Designing a minibinder against phage repressor CI

The site on phage repressor protein CI posed a problem of mixed chemistry. Nonpolar target side chains, including F3, F46, L52, M56 and I62, lay among polar and acidic ones such as D49, Q53 and E57. A binder had to cover the oily surface while accommodating groups that are costly to take out of water. All structures and binding changes described here were predicted by a computational model, not measured.

The target sequence was: MDFSSGGKKVIERLVEAYGFTTRQALCDHLGVSKSTMATRYMRDIFPADWVLQCAMETGISIDWLVSGKGELIKNTETTLIDVETHELKNGDSVELGTHKIDPILLPRKTKSPLAILANQQIYICDREDVIISDGQWLVEIEGKLSIKKINLIPVKKVMVTGEGFSFKCGINDIKPVAKVHCVISEV

The starting binder, 66 residues long, was: SSIFRQIFEFLLYFVEYSDDEEQYRAIRRVLKRIARKADRKDRKRYKQILKAFEKLWKEKKRRRRR

Folding the sequences together gives this model.
Amino acid sequence: MDFSSGGKKVIERLVEAYGFTTRQALCDHLGVSKSTMATRYMRDIFPADWVLQCAMETGISIDWLVSGKGELIKNTETTLIDVETHELKNGDSVELGTHKIDPILLPRKTKSPLAILANQQIYICDREDVIISDGQWLVEIEGKLSIKKINLIPVKKVMVTGEGFSFKCGINDIKPVAKVHCVISEV
Amino acid sequence: SSIFRQIFEFLLYFVEYSDDEEQYRAIRRVLKRIARKADRKDRKRYKQILKAFEKLWKEKKRRRRR
């Protein structure tokens, strides 16, 4: 990491990181004068304090801010989220409280995260209000909860796949509870 | 992977490769200001980072005095 130069490019990345379009907007946010910004920009002065502030406020990677390597990610991977956690025992859900999970384990647009412990695995799900689609799901069938693979079949039917067996039923014979997006297994 | 690890690594590079006292003081102000806005757990972590940064900076200055 070189603190002797590269300040222009870093300042440009700071503008982008905050979602601004001008250096003036960056000045206003940082609480610095136009002359201070112009001096650091024109003299290529590395703005170590502003890099630190941006990383702390936005969670954007310092490596990206300093060098431009990788992608701009604004979802603050440093902020853990609380995820409701349940264990499945004999088709029943046992609430275990909430656990803090790195949002990198979830799809970007997860609305209602849920962690399910079953089958010596952890299933990270979303309780989104959506129509059944192909994939793994937490479903309720005849009052019992389980993780199943669901494949849609023409004329409102589904193929339900469990451990060692499959069966067909009507789409209304299953109650979708949450779609599985991530599985964590002990190997 | 944590923001705290990235911040501390950045500060270590600054201590090793910079002698800019003005930037040192500016970094301290940023750490203090942002830490005050953080929740209680994160605030303790930022305070530990700040103290370590200050200690390393002072040690570097002592080693470089004649």
């Amino acid at each position: 990491m070189d603190f002797s130069s590269g300040g222009k490019k870093v300042i440009e990345r700071l503008v982008e990181a905050y979602g601004f379009t001008t250096r003036q907007a960056l000045c206003d946010h940082l609480g610095v004068s136009k002359s201070t910004m112009a001096t650091r920009y024109m003299r290529d002065i590395f703005p170590a304090d502003w890099v630190l502030q941006c990383a702390m406020e936005t969670g954007i990677s310092i490596d990206w801010l300093v060098s431009g390597k990788g992608e701009l990610i604004k979802n603050t991977e440093t902020t853990l989220i609380d995820v409701e956690t349940h264990e499945l025992k004999n088709g029943d859900s046992v609430e275990l409280g909430t656990h803090k999970i790195d949002p990198i384990l979830l799809p970007r647009k997860t609305k209602s995260p849920l962690a399910i412990l079953a089958n010596q695995q952890i299933y990270i799900c979303d309780r989104e209000d959506v129509i059944i689609s192909d994939g793994q799901w937490l479903v309720e069938i005849e009052g019992k909860l389980s993780i199943k693979k669901i494949n849609l079949i023409p004329v409102k039917k589904v193929m339900v796949t469990g451990e060692g067996f499959s069966f067909k039923c009507g789409i209304n014979d299953i109650k979708p509870v949450a779609k599985v997006h991530c599985v964590i297994s002990e190997v | 992977s944590s923001i705290f690890r990235q911040i501390f690594e950045f500060l270590l590079y600054f201590v090793e490769y910079s002698d800019d006292e003005e930037q040192y003081r500016a970094i301290r102000r940023v750490l203090k200001r942002i830490a005050r806005k953080a929740d209680r757990k994160d605030r303790k972590r930022y305070k530990q980072i700040l103290k370590a940064f200050e200690k390393l900076w002072k040690e570097k200055k002592r080693r470089r005095r004649r």

In the starting model, the binder's first helix laid F10 against target M1, F3, F46, A48, V51 and I62, while binder Y13, F14 and Y17 gathered around target F3. The second helix ran along the target stretch from A48 to E57, and the third reached target M56 through binder Y46. Every mutation below was made in the binder, on the running best at the time.

The first variant, Y13F/I27L, was predicted to improve binding. Removing the hydroxyl at position 13 left the ring against target M1 and F3. In the second helix, leucine kept the contacts of I27 with target A48 and D49 and also reached L52. Leucine branches farther from the backbone than isoleucine, which may have suited this nonpolar patch, although neither mutation was tested alone. Elsewhere, binder I34 gained contact with target Q53, while a few contacts lapsed, including a hydrogen bond from binder Q23 to target D49. This variant became the running best.

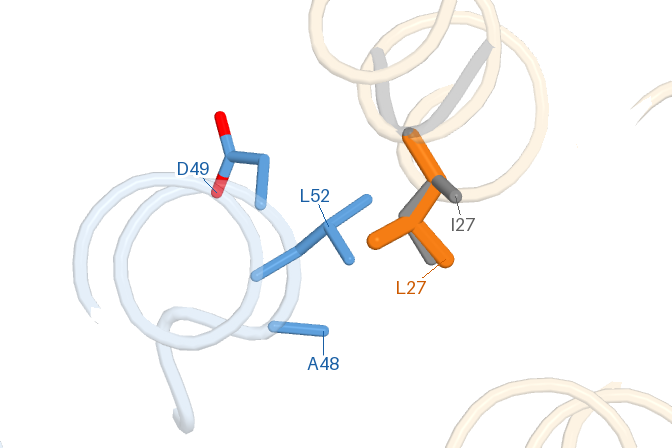
I27L is shown beside target A48, D49 and L52, with the old binder laid onto the new pose, the old side chain gray, the new one orange and target residues blue. In every panel, a dashed line is a polar contact in that particular model; the discussion ignores those that don't recur across predictions.

F13A/I34E brought a predicted gain. Alanine at position 13 gave up target M1 but still touched F3. Glutamate at 34 lay against target Q53, M56 and E57, as isoleucine had. A polar tip might suit this partly polar surface, but it also put a negative charge near that of E57. The binder shifted on the target, and the contacts did not clearly explain the gain. Both mutations were carried forward in the new running best.

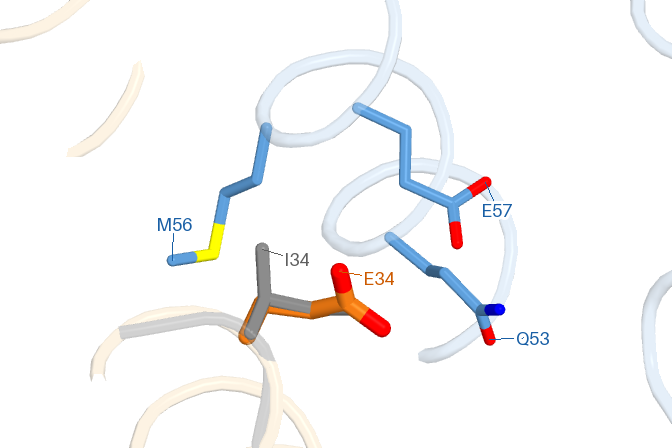
I34E is shown with target Q53, M56 and E57, the old binder laid onto the new pose.

K41Y/A52D left predicted binding about the same. In the third helix, K41 had only grazed target E77, whereas tyrosine rested on target P103 in a shifted pose. Position 52 had no lasting contact in either form. Binder F4 picked up target T78, but binder I3 lost target A55 and binder Q23 lost its hydrogen bond to the target F46 backbone, so the changes may have cancelled. The variant was not kept.

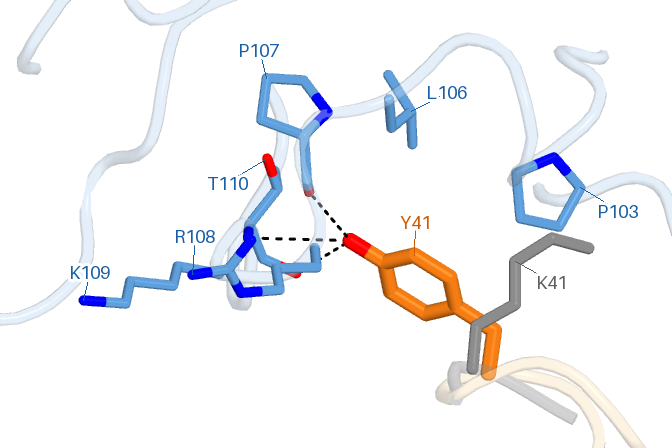
K41Y is shown near target P103 and L106 through T110, the old binder laid onto the new pose.

F14R/K47R was predicted to bind more weakly. Arginine at 14 kept the phenylalanine's contact with target F3 and added A48, while position 47 stayed off the target. Placing a charged group against these nonpolar residues was a plausible cost. Binder I3 also left target A55, and the bond from binder Q23 to the target F46 backbone disappeared. The running best stood.

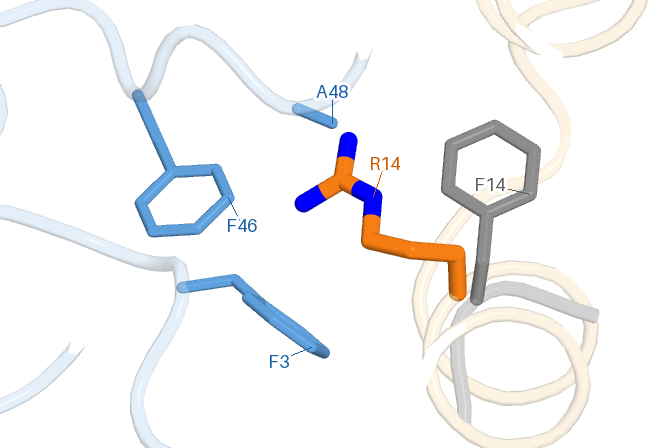
F14R is shown with target F3, F46 and A48, the old binder laid onto the new pose.

K41E/Q48A made no appreciable predicted difference and was set aside. Reversing the charge at 41 removed a marginal contact with target E77, and binder position 48 had no consistent partner before or after.

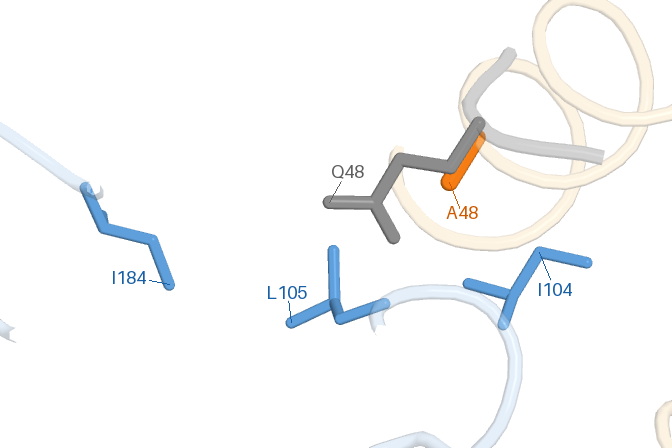
Q48A is shown with target I104, L105 and I184.

With R5K/R33D, the modelled interaction stayed about as strong. Position 5 made no regular contact either way. R33 had hydrogen-bonded to target Q53, and the much shorter aspartate did not, suggesting that this bond was dispensable. The variant was not carried forward.

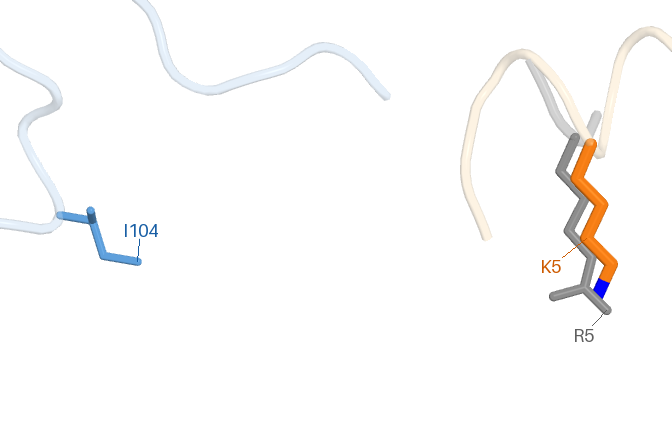
R5K is shown with target I104.

F4L/Q48L was also predicted to be neutral, leaving the running best in place. Neither position engaged the target consistently, so the leucines buried no dependable target surface. A new hydrogen bond from binder S1 to target E77 brought no evident benefit.

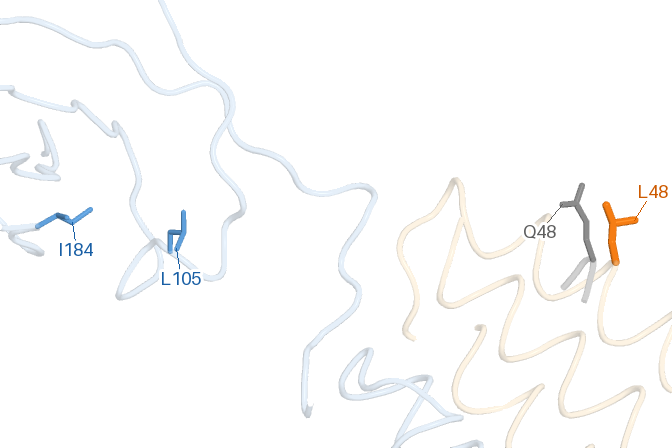
Q48L is shown with target L105 and I184.

F8E/K37Y produced neither a predicted gain nor a loss and was dropped. Position 8 remained out of contact, and tyrosine gave up the faint touch of K37 on target E57. The pose moved, binder I7 lost target I62, and binder Q23 switched its hydrogen bond from the backbone of target F46 to that of D49.

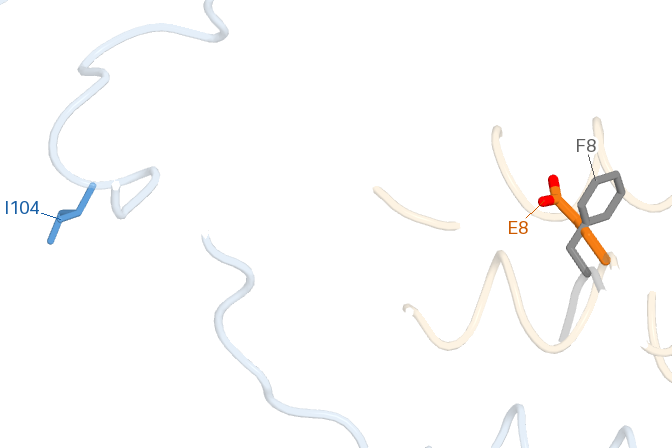
F8E is shown with target I104.

For I3T/A13D, predicted binding held roughly level. Threonine traded the packing of binder I3 on target A55 and G59 for a hydrogen bond to the target N75 backbone. Aspartate at 13 still touched target F3, so this position appeared to tolerate even a charge. Binder Q6 lost its bond to target S61, and binder I7 lost target I62. Neither mutation was retained.

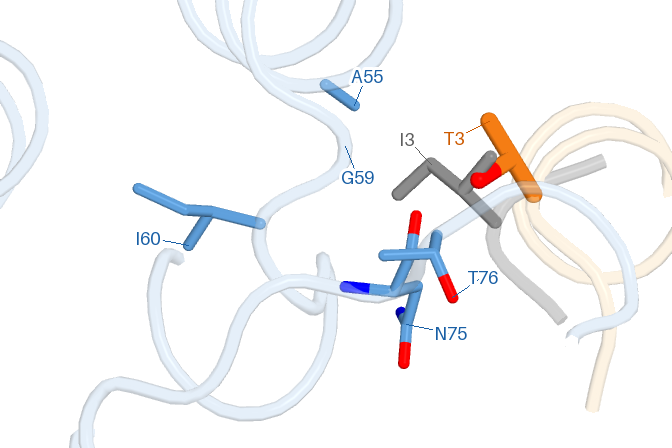
I3T is shown with target A55, G59, I60, N75 and T76.

L31D/K41H had little effect on the modelled interaction. L31 had rested on target M56, whereas aspartate only brushed L52 and M56, and histidine at 41 made no lasting contact. Replacing an interface leucine with a charge is often costly, but binder E34 and Y46 also covered target M56, which may have cushioned the change. The running best was unchanged.

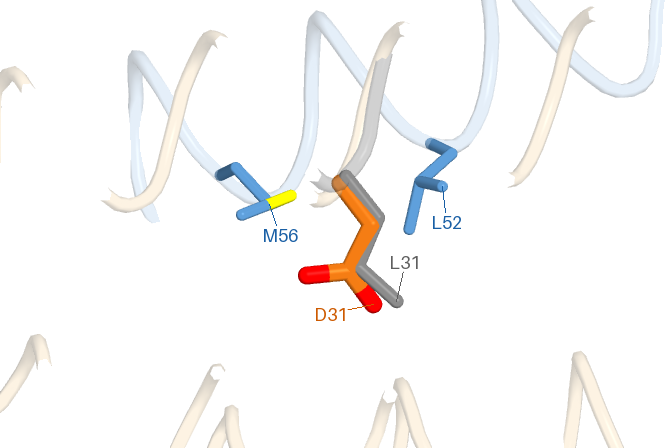
L31D is shown with target L52 and M56.

F14Y/R45K was predicted to bind about as tightly as the running best and did not replace it. Tyrosine preserved the ring against target F3 and reached A48, while lysine dropped the slight contact of R45 with target E77. Binder Q23 moved its hydrogen bond from the target F46 backbone to D49, and binder I3 lost target A55.

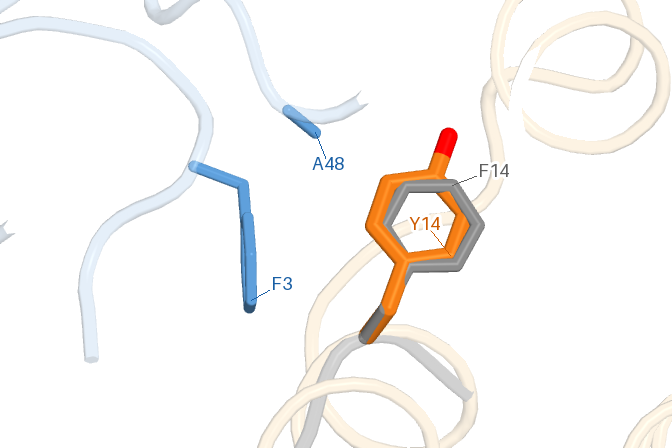
F14Y is shown with target F3 and A48.

A26G/K41A left the prediction essentially unmoved and was discarded. Without the methyl group of A26, the second helix only skimmed target D49 at that point, and alanine at 41 lost the weak touch on target E77. The pose shifted, but neither contact seemed to matter much.

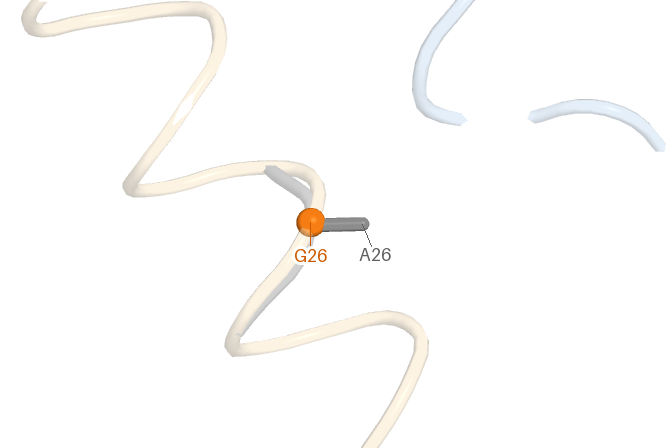
A26G is shown with the old binder laid onto the new pose and no target residue close enough to be drawn.

F4A/L27F was predicted to impair binding. Position 4 had no stable contact before or after. Phenylalanine at 27 met the same target residues as leucine, A48, D49 and L52, but its binder neighbours suffered: Q23 lost its bond to the target F46 backbone and V30 lost target D49. The ring may have been too bulky for the second helix to sit closely, though the two mutations were not separated. Neither was kept.

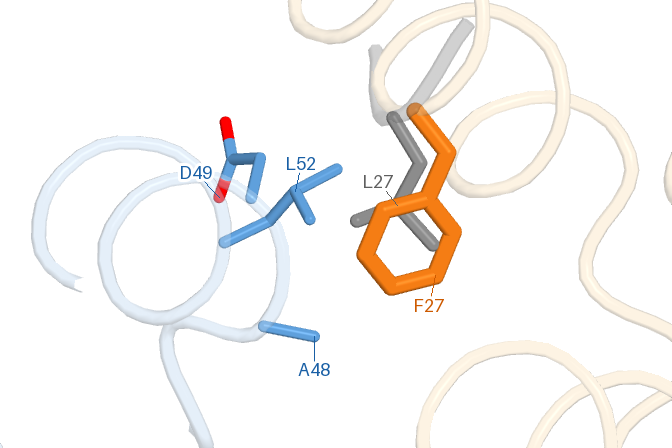
L27F is shown with target A48, D49 and L52.

With A13L/F14Q, the modelled interaction got weaker. Both new side chains still touched target F3, but the pose changed, and binder Y17 lost target F3, binder F10 lost target M1 and binder I3 lost target A55. A polar amide in place of the ring at 14 may have covered F3 less well, although the added bulk at 13 could also have contributed. The running best remained.

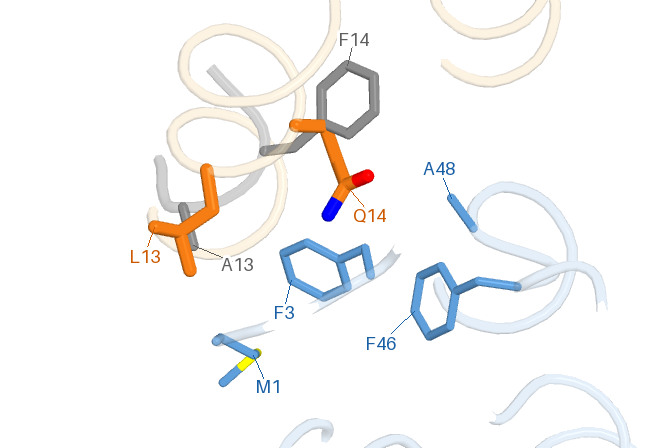
A13L and F14Q are shown with target M1, F3, F46 and A48.

Q6D/F14Y was predicted neither to boost nor to diminish binding. Aspartate kept the glutamine's packing and backbone hydrogen bond at target I62, exchanged a bond to target S61 for one to N75, and came near the like charge of target D63. Tyrosine again touched target F3 and A48. Binder I3 and I7 lost some packing, and the variant was not adopted.

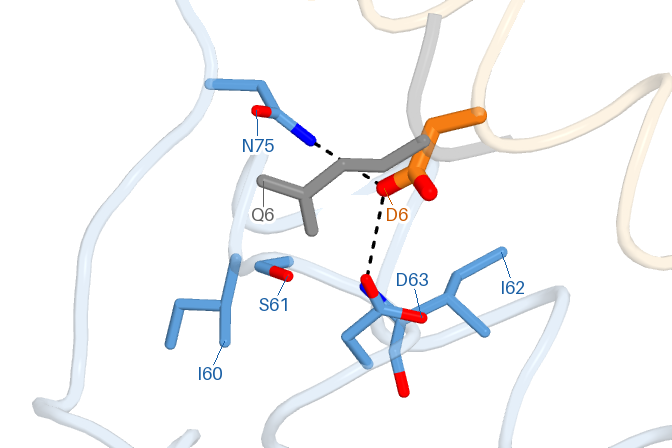
Q6D is shown with target I60, S61, I62, D63 and N75.

E34L/A35K gave a predicted loss. Leucine kept only target M56 of the glutamate's partners, and lysine lost the faint contact of A35 with M56. Binder L31 moved from target M56 to L52, binder F4 picked up M56, and binder Q6 lost its bond to target S61. Relieving the likely repulsion from target E57 was evidently not enough. A nonpolar residue at 34 or a long, charged one at 35 may have been responsible, and both were left behind.

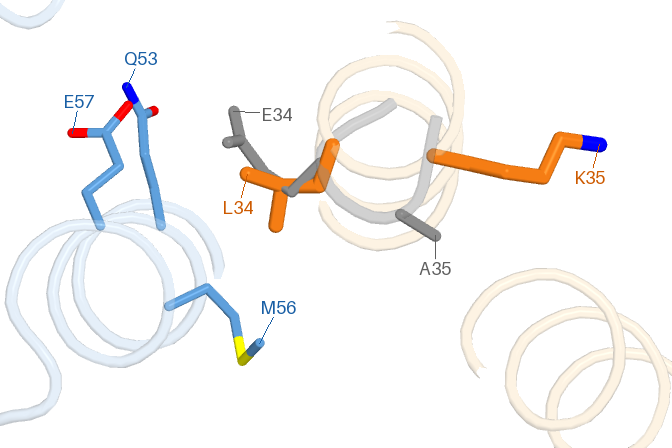
E34L and A35K are shown with target Q53, M56 and E57.

S1A/E34D showed no clear predicted change and was not kept. Alanine lost a glancing contact with target N75. Aspartate, like leucine, packed only on target M56, yet it kept a negative charge near E57. Position 34 therefore seemed not to need the packing on target Q53 and E57, and its polarity may have mattered more than its reach.

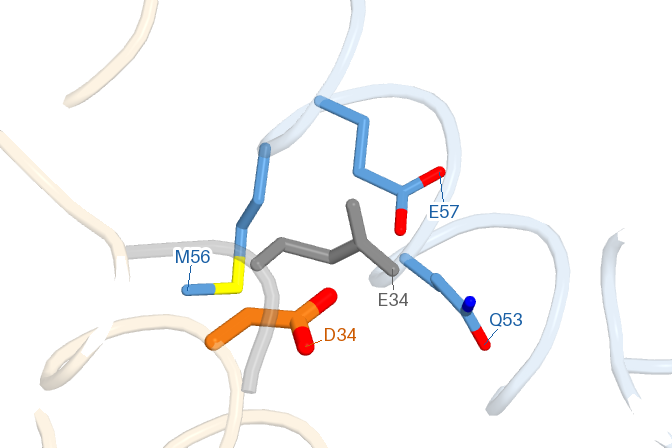
E34D is shown with target Q53, M56 and E57.

I7V/F14M came out about even in predicted binding and did not displace the running best. The shorter valine kept target L52 but lost I62, and methionine took over the contact with target F3. In a shifted pose, binder Q23 gained packing and a backbone hydrogen bond at target F3, while binder I3, Q6 and Y17 lost contacts. Methionine's tolerance suggested that position 14 did not require a ring.

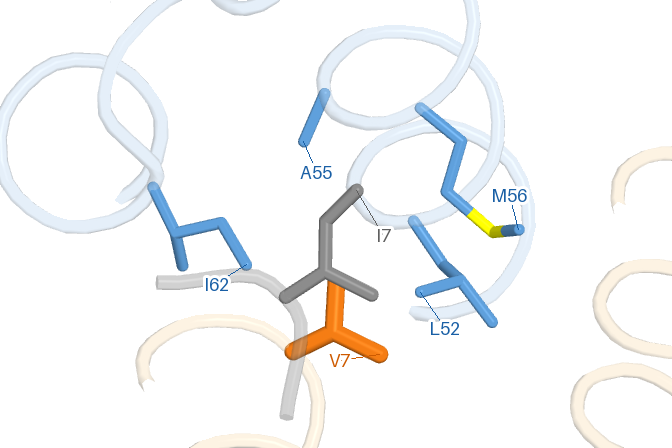
I7V is shown with target L52, A55, M56 and I62.

The best design overall was the second variant, which differed from the start by Y13A/I27L/I34E. It was predicted to bind far more tightly than the starting binder, and its interface was modelled with confidence.

Its sequence was: SSIFRQIFEFLLAFVEYSDDEEQYRALRRVLKREARKADRKDRKRYKQILKAFEKLWKEKKRRRRR

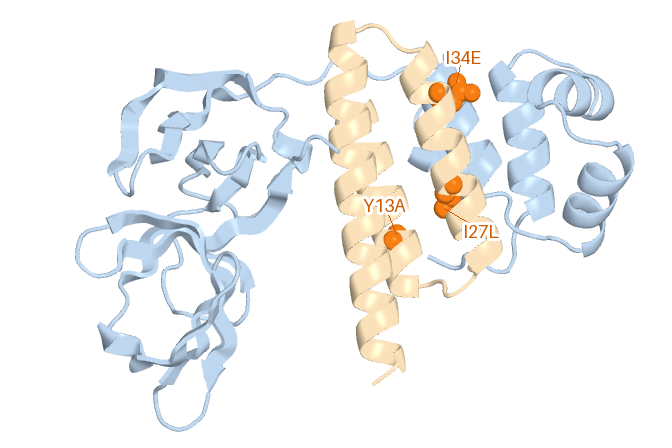
The whole final complex is shown with the target pale blue, the binder pale orange and the side chains that differ from the start as orange spheres.

The predictions favored a binder with a nonpolar core spread over two helices. In the first, F10 filled the patch formed by target M1, F3, F46, A48, V51 and I62, although it was never mutated to test its importance. Binder I7 covered target L52 and I62, and binder Q6 bonded to the target I62 backbone. Against target F3, position 14 accepted phenylalanine, tyrosine or methionine, and position 13 could be small. In the second helix, the predictions favored leucine at 27, against target A48, D49 and L52, and an acidic residue at 34, beside target M56. Because mutations came in pairs, these preferences remained inferences. On the same evidence, the changes to avoid were arginine or glutamine at 14, a bulky ring at 27, and leucine at 34 together with lysine at 35. Changes at peripheral binder positions such as 5, 8, 41 and 48 offered no predicted advantage.